Biochemist: How does this minibinder sit on its target, a DUF2489 domain-containing protein from Vibrionaceae?

Target: MDSSLYALLDTTIKIGLGAAISGFTTYFVARYKNREDAKKDKQNWLRENKHDAYKKLSRCIMSFSLDGGEVHSAFDYFALLSECALLTENKDLIDELSSFLHKLEQVNRFTDSNALEDKDKAEKIYHEIYSQRLELVNKLQEDLART

Starting binder: GIEELIEAVEEAMEEIDAMIFKITREILDLIDLLKEEDDDEEEAEEIMKQIIALMKALEALDEKMKELRRLRKELREEQRRNRARNGGNN

The predicted pose of the binder on its target:
């Protein structure tokens, strides 16, 4: 068995599966609380988990760099988005985030290449979404304040 | 030639990107449906199983994309080496 292959697969799987498991666990706990007539506890529980999910996604969005440090995969981004989607009523925000994360993945795809043509594509897309990153994090904070 | 191989890899990457986007939209649609199934635990479990299956497919496509990105790098490095040998002549 190739130990370096196992290490690579294990790291990738843990990040993505961890977010997916967290999202589903949170969702089913919230459904359980609703069924047990703990409405006050449900609202507090949802508020706390929504805050945590939004913080995780915001940190992921703000940690992006063209310099090519640790690169999150498409699976990692969309697993975090799925957790947020389970916890919020704001579909328009989820749709904006989905579109943004897809463009961010395109930047990652082109940044990974050292070809000049691909570098130009990555820089063009990055400049298109640069201000959108902070705008989306602010929208996440505003959505939390409305909860 | 090597340029045709690079083009084939990039075309495959575009196809995988389109599949990733489609699967992501399907997952979000199923999440919306899951939230609408308020009282039906059996239906919610079936929707959750579908979401998990799509997440596994997304993970597999993501792994394929990583392989194609490595292959593209190797092919472009070989292309640069060919050009450095004055191989830029046809």
């Amino acid at each position: 068995m190739d130990s370096s292959l196992y290490a690579l697969l294990d790291t990738t799987i843990k990040i993505g599966l961890g977010a997916a498991i967290s999202g589903f666990t949170t969702y089913f706990v919230a459904r359980y609380k609703n069924r047990e007539d703990a409405k006050k506890d449900k609202q507090n529980w949802l508020r706390e988990n929504k805050h945590d999910a939004y913080k995780k996604l915001s940190r992921c969005i703000m940690s992006f760099s063209l310099d090519g440090g640790e690169v999150h995969s498409a699976f990692d981004y969309f697993a975090l988005l799925s957790e947020c989607a389970l916890l919020t009523e704001n579909k328009d925000l989820i749709d904006e985030l989905s579109s943004f994360l897809h463009k961010l993945e395109q930047v990652n795809r082109f940044t990974d290449s050292n070809a000049l043509e691909d570098k130009d594509k990555a820089e063009k897309i990055y400049h298109e979404i640069y201000s959108q990153r902070l705008e989306l994090v602010n929208k996440l904070q505003e959505d939390l304040a409305r909860t | 030639g090597i340029e045709e191989l690079i083009e084939a890899v990039e075309e495959a990457m575009e196809e995988i990107d389109a599949m990733i986007f489609k699967i992501t939209r399907e997952i979000l649609d199923l999440i919306d449906l899951l939230k609408e199934e308020d009282d039906d635990e059996e239906e919610a479990e079936e929707i959750m199983k579908q979401i998990i299956a799509l997440m596994k497919a997304l993970e597999a496509l993501d792994e394929k994309m990583k392989e194609l990105r490595r292959l593209r790098k190797e092919l472009r490095e070989e292309q640069r080496r060919n050009r450095a040998r004055n191989g830029g002549n046809n």

Structural biologist: Its two helices cover the target's Phe24, Phe75, Phe78 and Leu81, with charged contacts at either end. All structures here, and all verdicts on binding, are computed rather than measured. Each trial alters the reference, meaning the best binder so far.

Biochemist: Is complex formation favoured or disfavoured by histidine in place of Leu28, glutamate of Asp38, aspartate of Glu41 and arginine of Ile51?

Structural biologist: Disfavoured, as predicted, with no reliable pose. Leu28 lay against the target's Leu81 and Ile94, and Ile51 against its Phe24; polar replacements probably suit those greasy surfaces poorly.

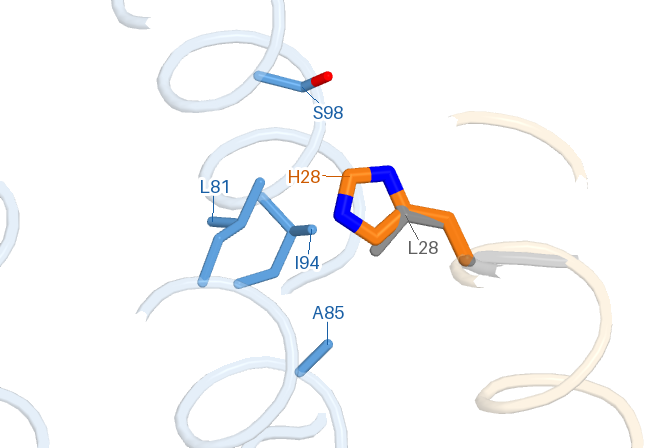
Histidine in place of Leu28 is overlaid on the earlier pose near target Leu81 and Ile94, with the old side chain gray, the new orange and the target's residues blue. Only one of the repeated predictions is pictured each time, with dashes for its possible hydrogen bonds; the discussion ignores those that don't recur across predictions.

Biochemist: Does valine in place of Ile27, with lysine in place of Glu59, hurt binding?

Structural biologist: No, it is predicted to help, and this becomes the reference. Ile27 only grazed target Ser82, whereas valine meets target Phe78. Lysine keeps glutamate's contact with target Phe75. Better packing may contribute, but neither substitution is isolated.

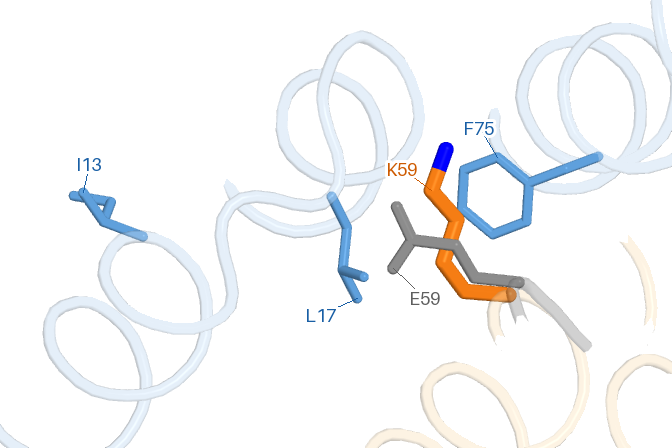
Lysine in place of Glu59 appears with target Leu17 and Phe75.

Biochemist: Are glutamine in place of Glu14, leucine of Ile20, isoleucine of Leu28 and glutamine of Lys73 tolerated without loss of affinity?

Structural biologist: No, predicted affinity falls, and placement is uncertain. Glutamine cannot keep Glu14's salt bridge to target Arg109, and altered branching at 20 and 28 may fit the target's Ala74 and Leu81 less well.

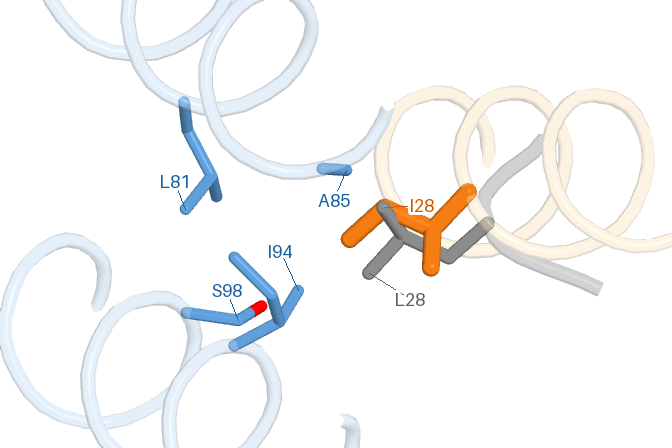
Isoleucine in place of Leu28 appears with target Leu81 and Ile94.

Biochemist: Do glutamine in place of Glu14 and threonine of Phe21 give better affinity than the reference has?

Structural biologist: No, poorer predicted affinity, without a dependable pose. The same bridge is forfeited, along with the ring resting on target His102.

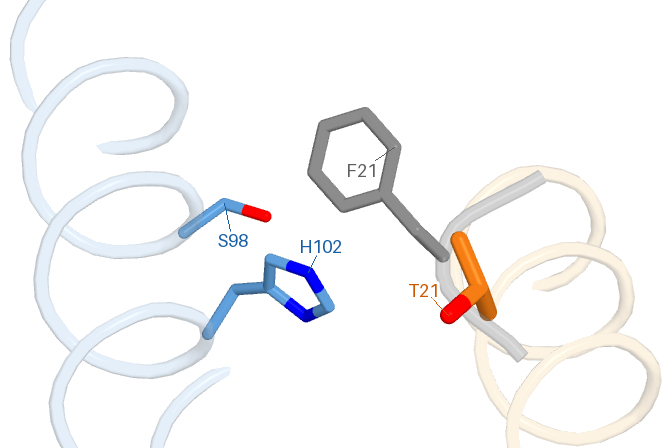
Threonine in place of Phe21 appears with target Ser98 and His102.

Biochemist: Is association favoured or disfavoured by lysine in place of Thr24, leucine of Met48, and methionine of both Arg72 and Glu77?

Structural biologist: Strongly disfavoured in the prediction, which leaves the pose unresolved. Lysine puts charge where Thr24 met target Phe78, Met48's packing on the target's Phe24 and Phe28 may suffer, and Arg72's bridge to target Asp118 is removed.

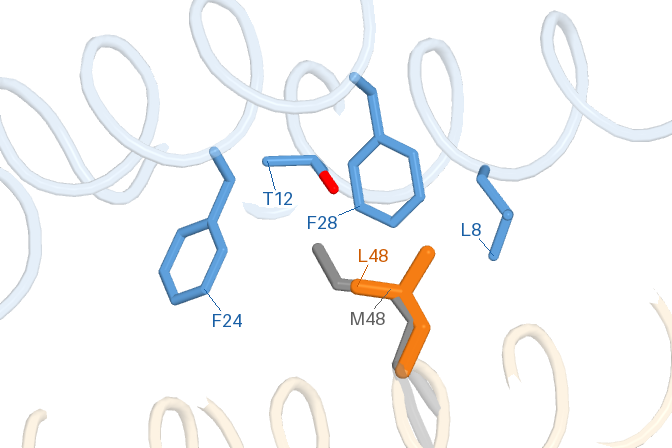
Leucine in place of Met48 is overlaid on the earlier pose near target Phe24 and Phe28.

Biochemist: Do valine in place of Ala44 and alanine of Met55 hurt binding?

Structural biologist: No, they help predicted binding greatly, and both join the reference. Ala44 merely brushed target Arg31; valine reaches target Phe28. Alanine gives up methionine's contacts with the target's Ala20 and Phe24 but still meets its Phe78. The helix may settle better, since binder Ile52 now reaches target Leu8.

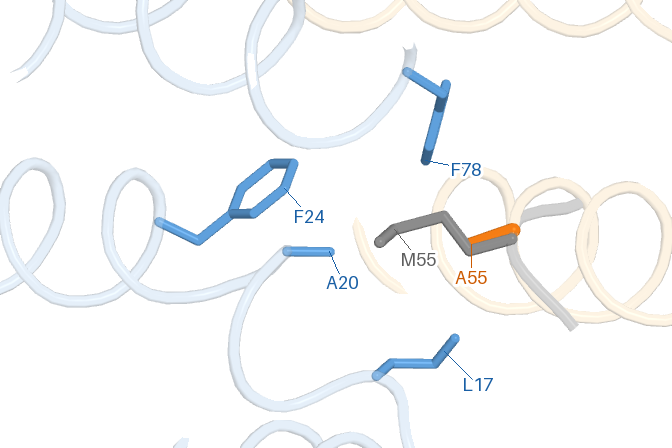
Alanine in place of Met55 appears with target Ala20, Phe24 and Phe78.

Biochemist: Are glutamate in place of Arg72 and leucine of Arg80 tolerated?

Structural biologist: No, predicted affinity drops sharply, and no trustworthy pose emerges. Arg80 was peripheral, but Arg72 lay against target Phe110 and paired with target Asp118, which glutamate would probably repel.

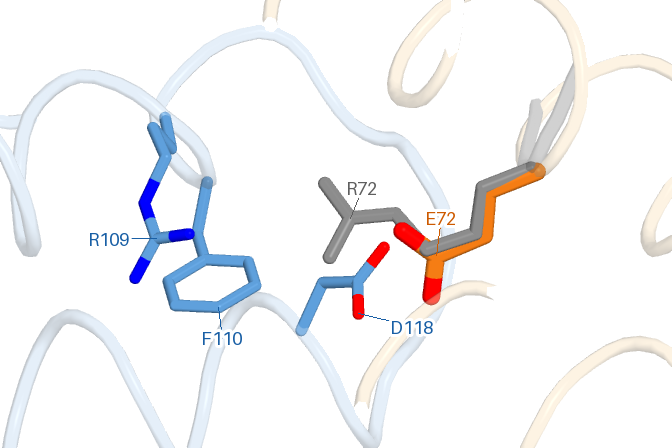
Glutamate in place of Arg72 is overlaid on the earlier pose near target Phe110 and Asp118.

Biochemist: Do histidine in place of Leu28, tryptophan of Met48, and valine of both Leu58 and Arg72 improve affinity?

Structural biologist: No, computed affinity is far poorer, and placement is unclear. Beyond losing Leu28's hydrophobicity and Arg72's charge, the binder may crowd target Phe24 with tryptophan, while valine at 58 may fall short of target Phe75 and Phe78.

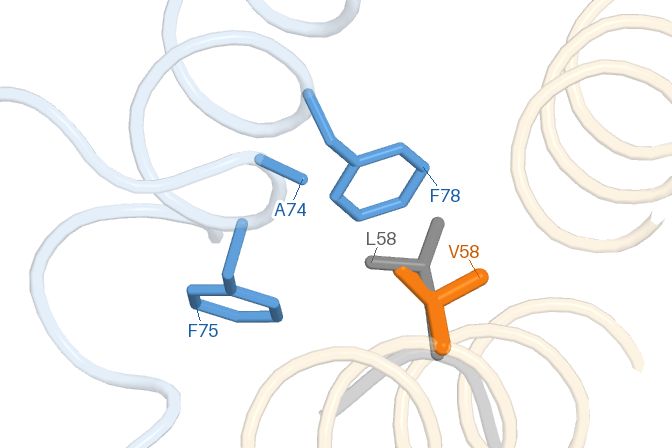
Valine in place of Leu58 is overlaid on the earlier pose near target Phe75 and Phe78.

Biochemist: Do lysine in place of Phe21, alanine of Asp32, aspartate of Glu45 and lysine of Arg76 favour or disfavour the complex?

Structural biologist: They are predicted to disfavour it. Lys21 still meets target His102, but positions 32 and 45 release the target's Lys91 and Ser4. Lys76 keeps arginine's salt bridges while losing target Ala115. Small losses may add up.

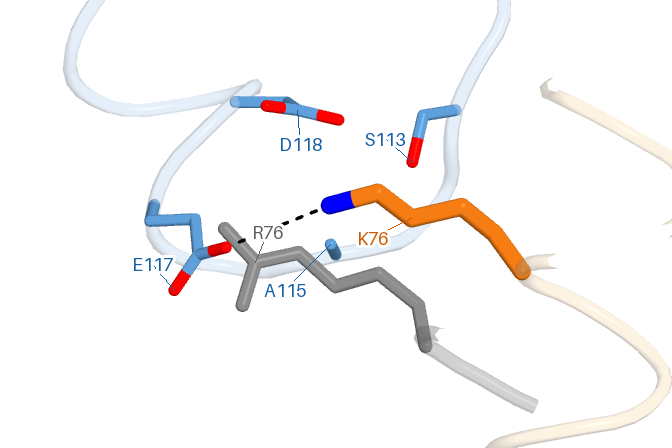
Lysine in place of Arg76 appears with target Ala115, Glu117 and Asp118.

Biochemist: Do tyrosine in place of Phe21 and leucine of Ile52 hurt binding?

Structural biologist: No, modelled binding is essentially unchanged, so the reference stays. Tyrosine preserves a ring against target His102. Position 52 leaves target Leu8 and just skims target Leu17.

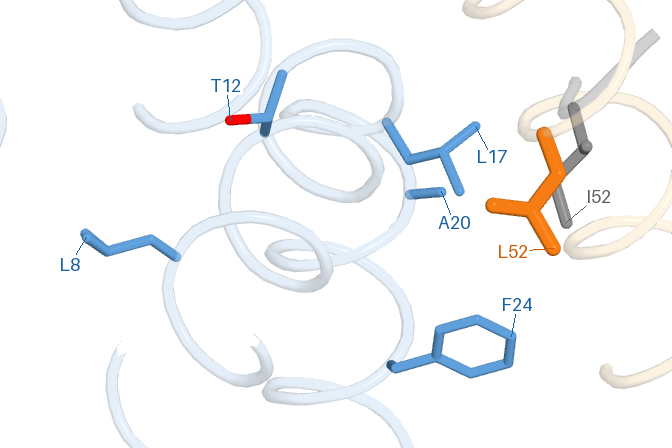
Leucine in place of Ile52 appears with target Leu8 and Leu17.

Biochemist: Are glutamine in place of Glu37 and aspartate of Glu41 tolerated?

Structural biologist: Yes, with predicted affinity about unchanged; neither is adopted here. Gln37 hardly engages. Glu41 sat near the target's like-charged Asp2, whereas aspartate bridges to its Arg31 and Arg35. The contacts don't explain why that brings no gain.

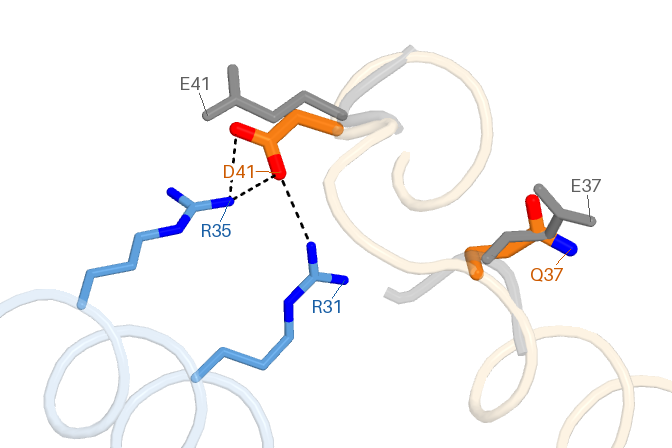
Aspartate in place of Glu41 and glutamine of Glu37 appear with target Arg31 and Arg35.

Biochemist: Do valine in place of Ile31 and lysine of Arg69 give better affinity?

Structural biologist: No, poorer affinity is expected. The smaller valine retains the target's Ala85 and Leu86 but loses its Phe24 and Ser82. Lysine lacks arginine's hydrogen bond to the backbone of target Asn108. Shorter reach could matter at either site.

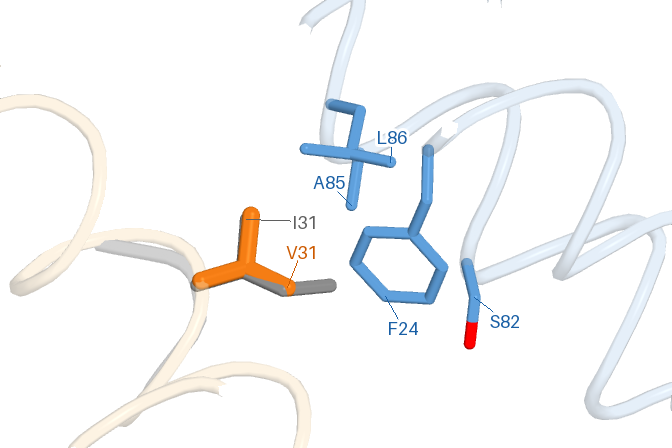
Valine in place of Ile31 appears with target Phe24, Ser82, Ala85 and Leu86.

Biochemist: Is complex formation favoured or disfavoured by glutamate in place of Lys59 and leucine of Asp62?

Structural biologist: Heavily disfavoured, by prediction. Both still touch target Phe75, but position 59 loses target Leu17, and leucine cannot make Asp62's hydrogen bonds to the target's Ser73 and Ala74 backbone. That spot probably needs a polar partner.

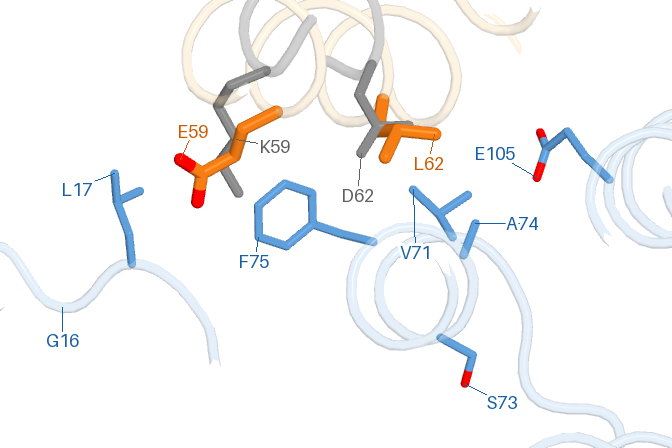
Leucine in place of Asp62 and glutamate of Lys59 appear with target Ser73, Ala74 and Phe75.

Biochemist: Do histidine in place of Leu34 and methionine of Arg76 hurt binding?

Structural biologist: Yes, predicted binding suffers badly, and the binder shifts. Leu34 rested on target Tyr27, and Arg76 paired with target Glu117 and Asp118. Neither replacement holds a steady contact, which plausibly loosens both ends.

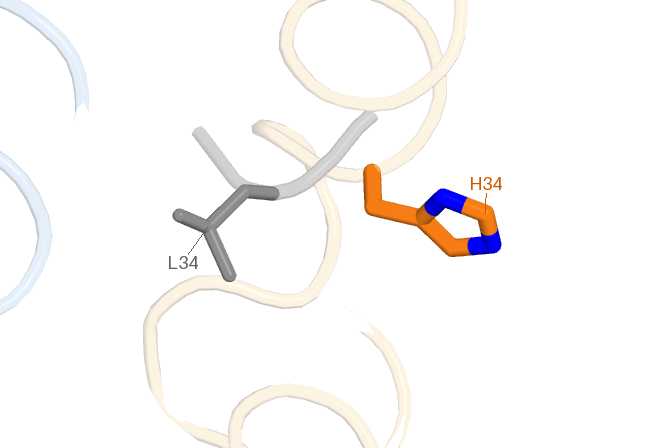
Histidine in place of Leu34 is shown with the old binder overlaid on the new pose and no target residue near enough to draw.

Biochemist: Are leucine in place of Phe21 and valine of Ile31 tolerated?

Structural biologist: No, much predicted affinity is lost, and the pose is doubtful. Removing the ring beside target His102 may compound thinner packing near target Ser82.

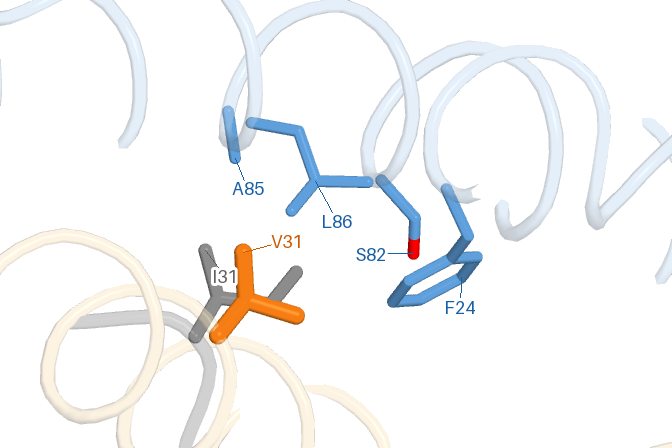
Valine in place of Ile31 is overlaid on the earlier pose near target Ser82 and Leu86.

Biochemist: Do serine in place of Lys59 and glutamate of Lys66 improve on the reference's affinity?

Structural biologist: No, modelled affinity is far poorer, with no settled placement. Lys59's long chain lay along target Leu17 and Phe75, which serine probably cannot span. Lys66 scarcely met target Ser73, so the effect of reversing its charge is unclear.

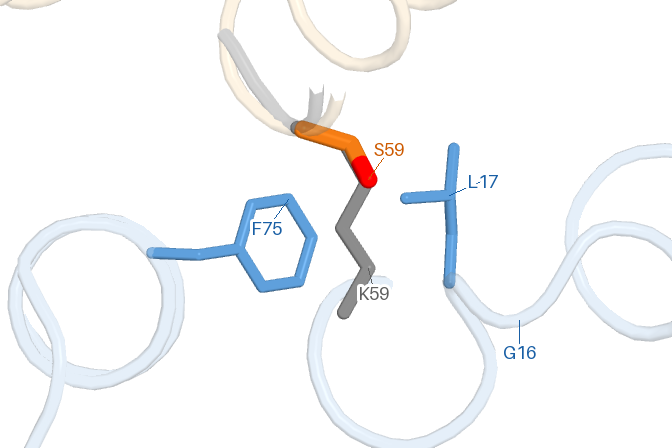
Serine in place of Lys59 is overlaid on the earlier pose near target Leu17 and Phe75.

Biochemist: Is association favoured or disfavoured by glutamine in place of Glu10, tyrosine of Phe21, aspartate of Glu41 and isoleucine of Leu58?

Structural biologist: Favoured in the prediction, making this the reference. Position 10 gives up a bridge to target Lys121 but trades likely repulsion from target Asp118 for a hydrogen bond. Asp41 again pairs with target Arg31 and Arg35, while Tyr21 and Ile58 preserve the earlier packing. Tyr21 and Asp41 also appeared in neutral trials, and no single substitution can take credit.

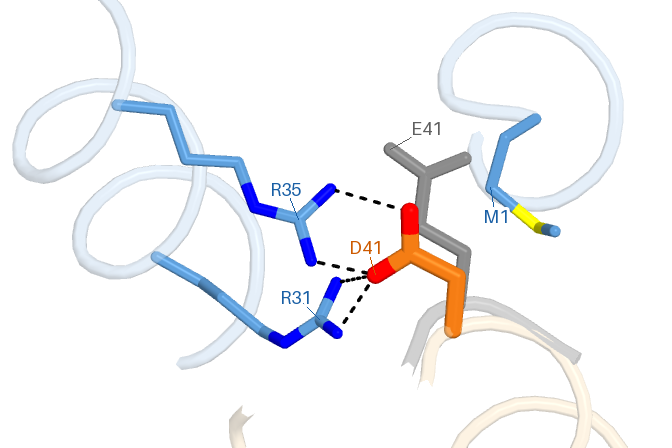
Aspartate in place of Glu41 appears with target Arg31 and Arg35.

Biochemist: Which design is best overall?

Structural biologist: That one, predicted to bind far better than the start. It carries Gln10, Tyr21, Val27, Asp41, Val44, Ala55, Ile58 and Lys59.

Final binder: GIEELIEAVQEAMEEIDAMIYKITREVLDLIDLLKEEDDDDEEVEEIMKQIIALAKAIKALDEKMKELRRLRKELREEQRRNRARNGGNN

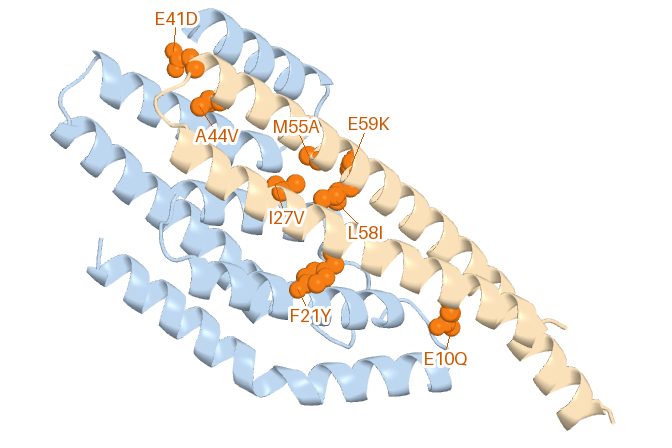
The final complex shows the target pale blue, the binder pale orange and side chains changed from the start as orange spheres.

Biochemist: What does this target want from a binder?

Structural biologist: Substitutions always came in groups, so these preferences are inferred. The predictions favour a close-fitting hydrophobic middle: Leu28 against target Leu81 and Ile94, Ile31 against target Ala85 and Leu86, Val44 and Met48 against target Phe28, and Val27, Ile58 and a small Ala55 around target Phe78. They also favour an aromatic ring at 21 beside target His102, and lysine at 59 along target Phe75.

Around that, they favour Asp62 hydrogen bonding to target Ser73, Leu34 on target Tyr27, and arginines at 69, 72 and 76 facing the target's acidic groups, though their exact partners vary. They argue against polar residues in the hydrophobic middle, shortening binder positions 31 or 59, making 62 nonpolar, and removing the positive charge at 72 or 76.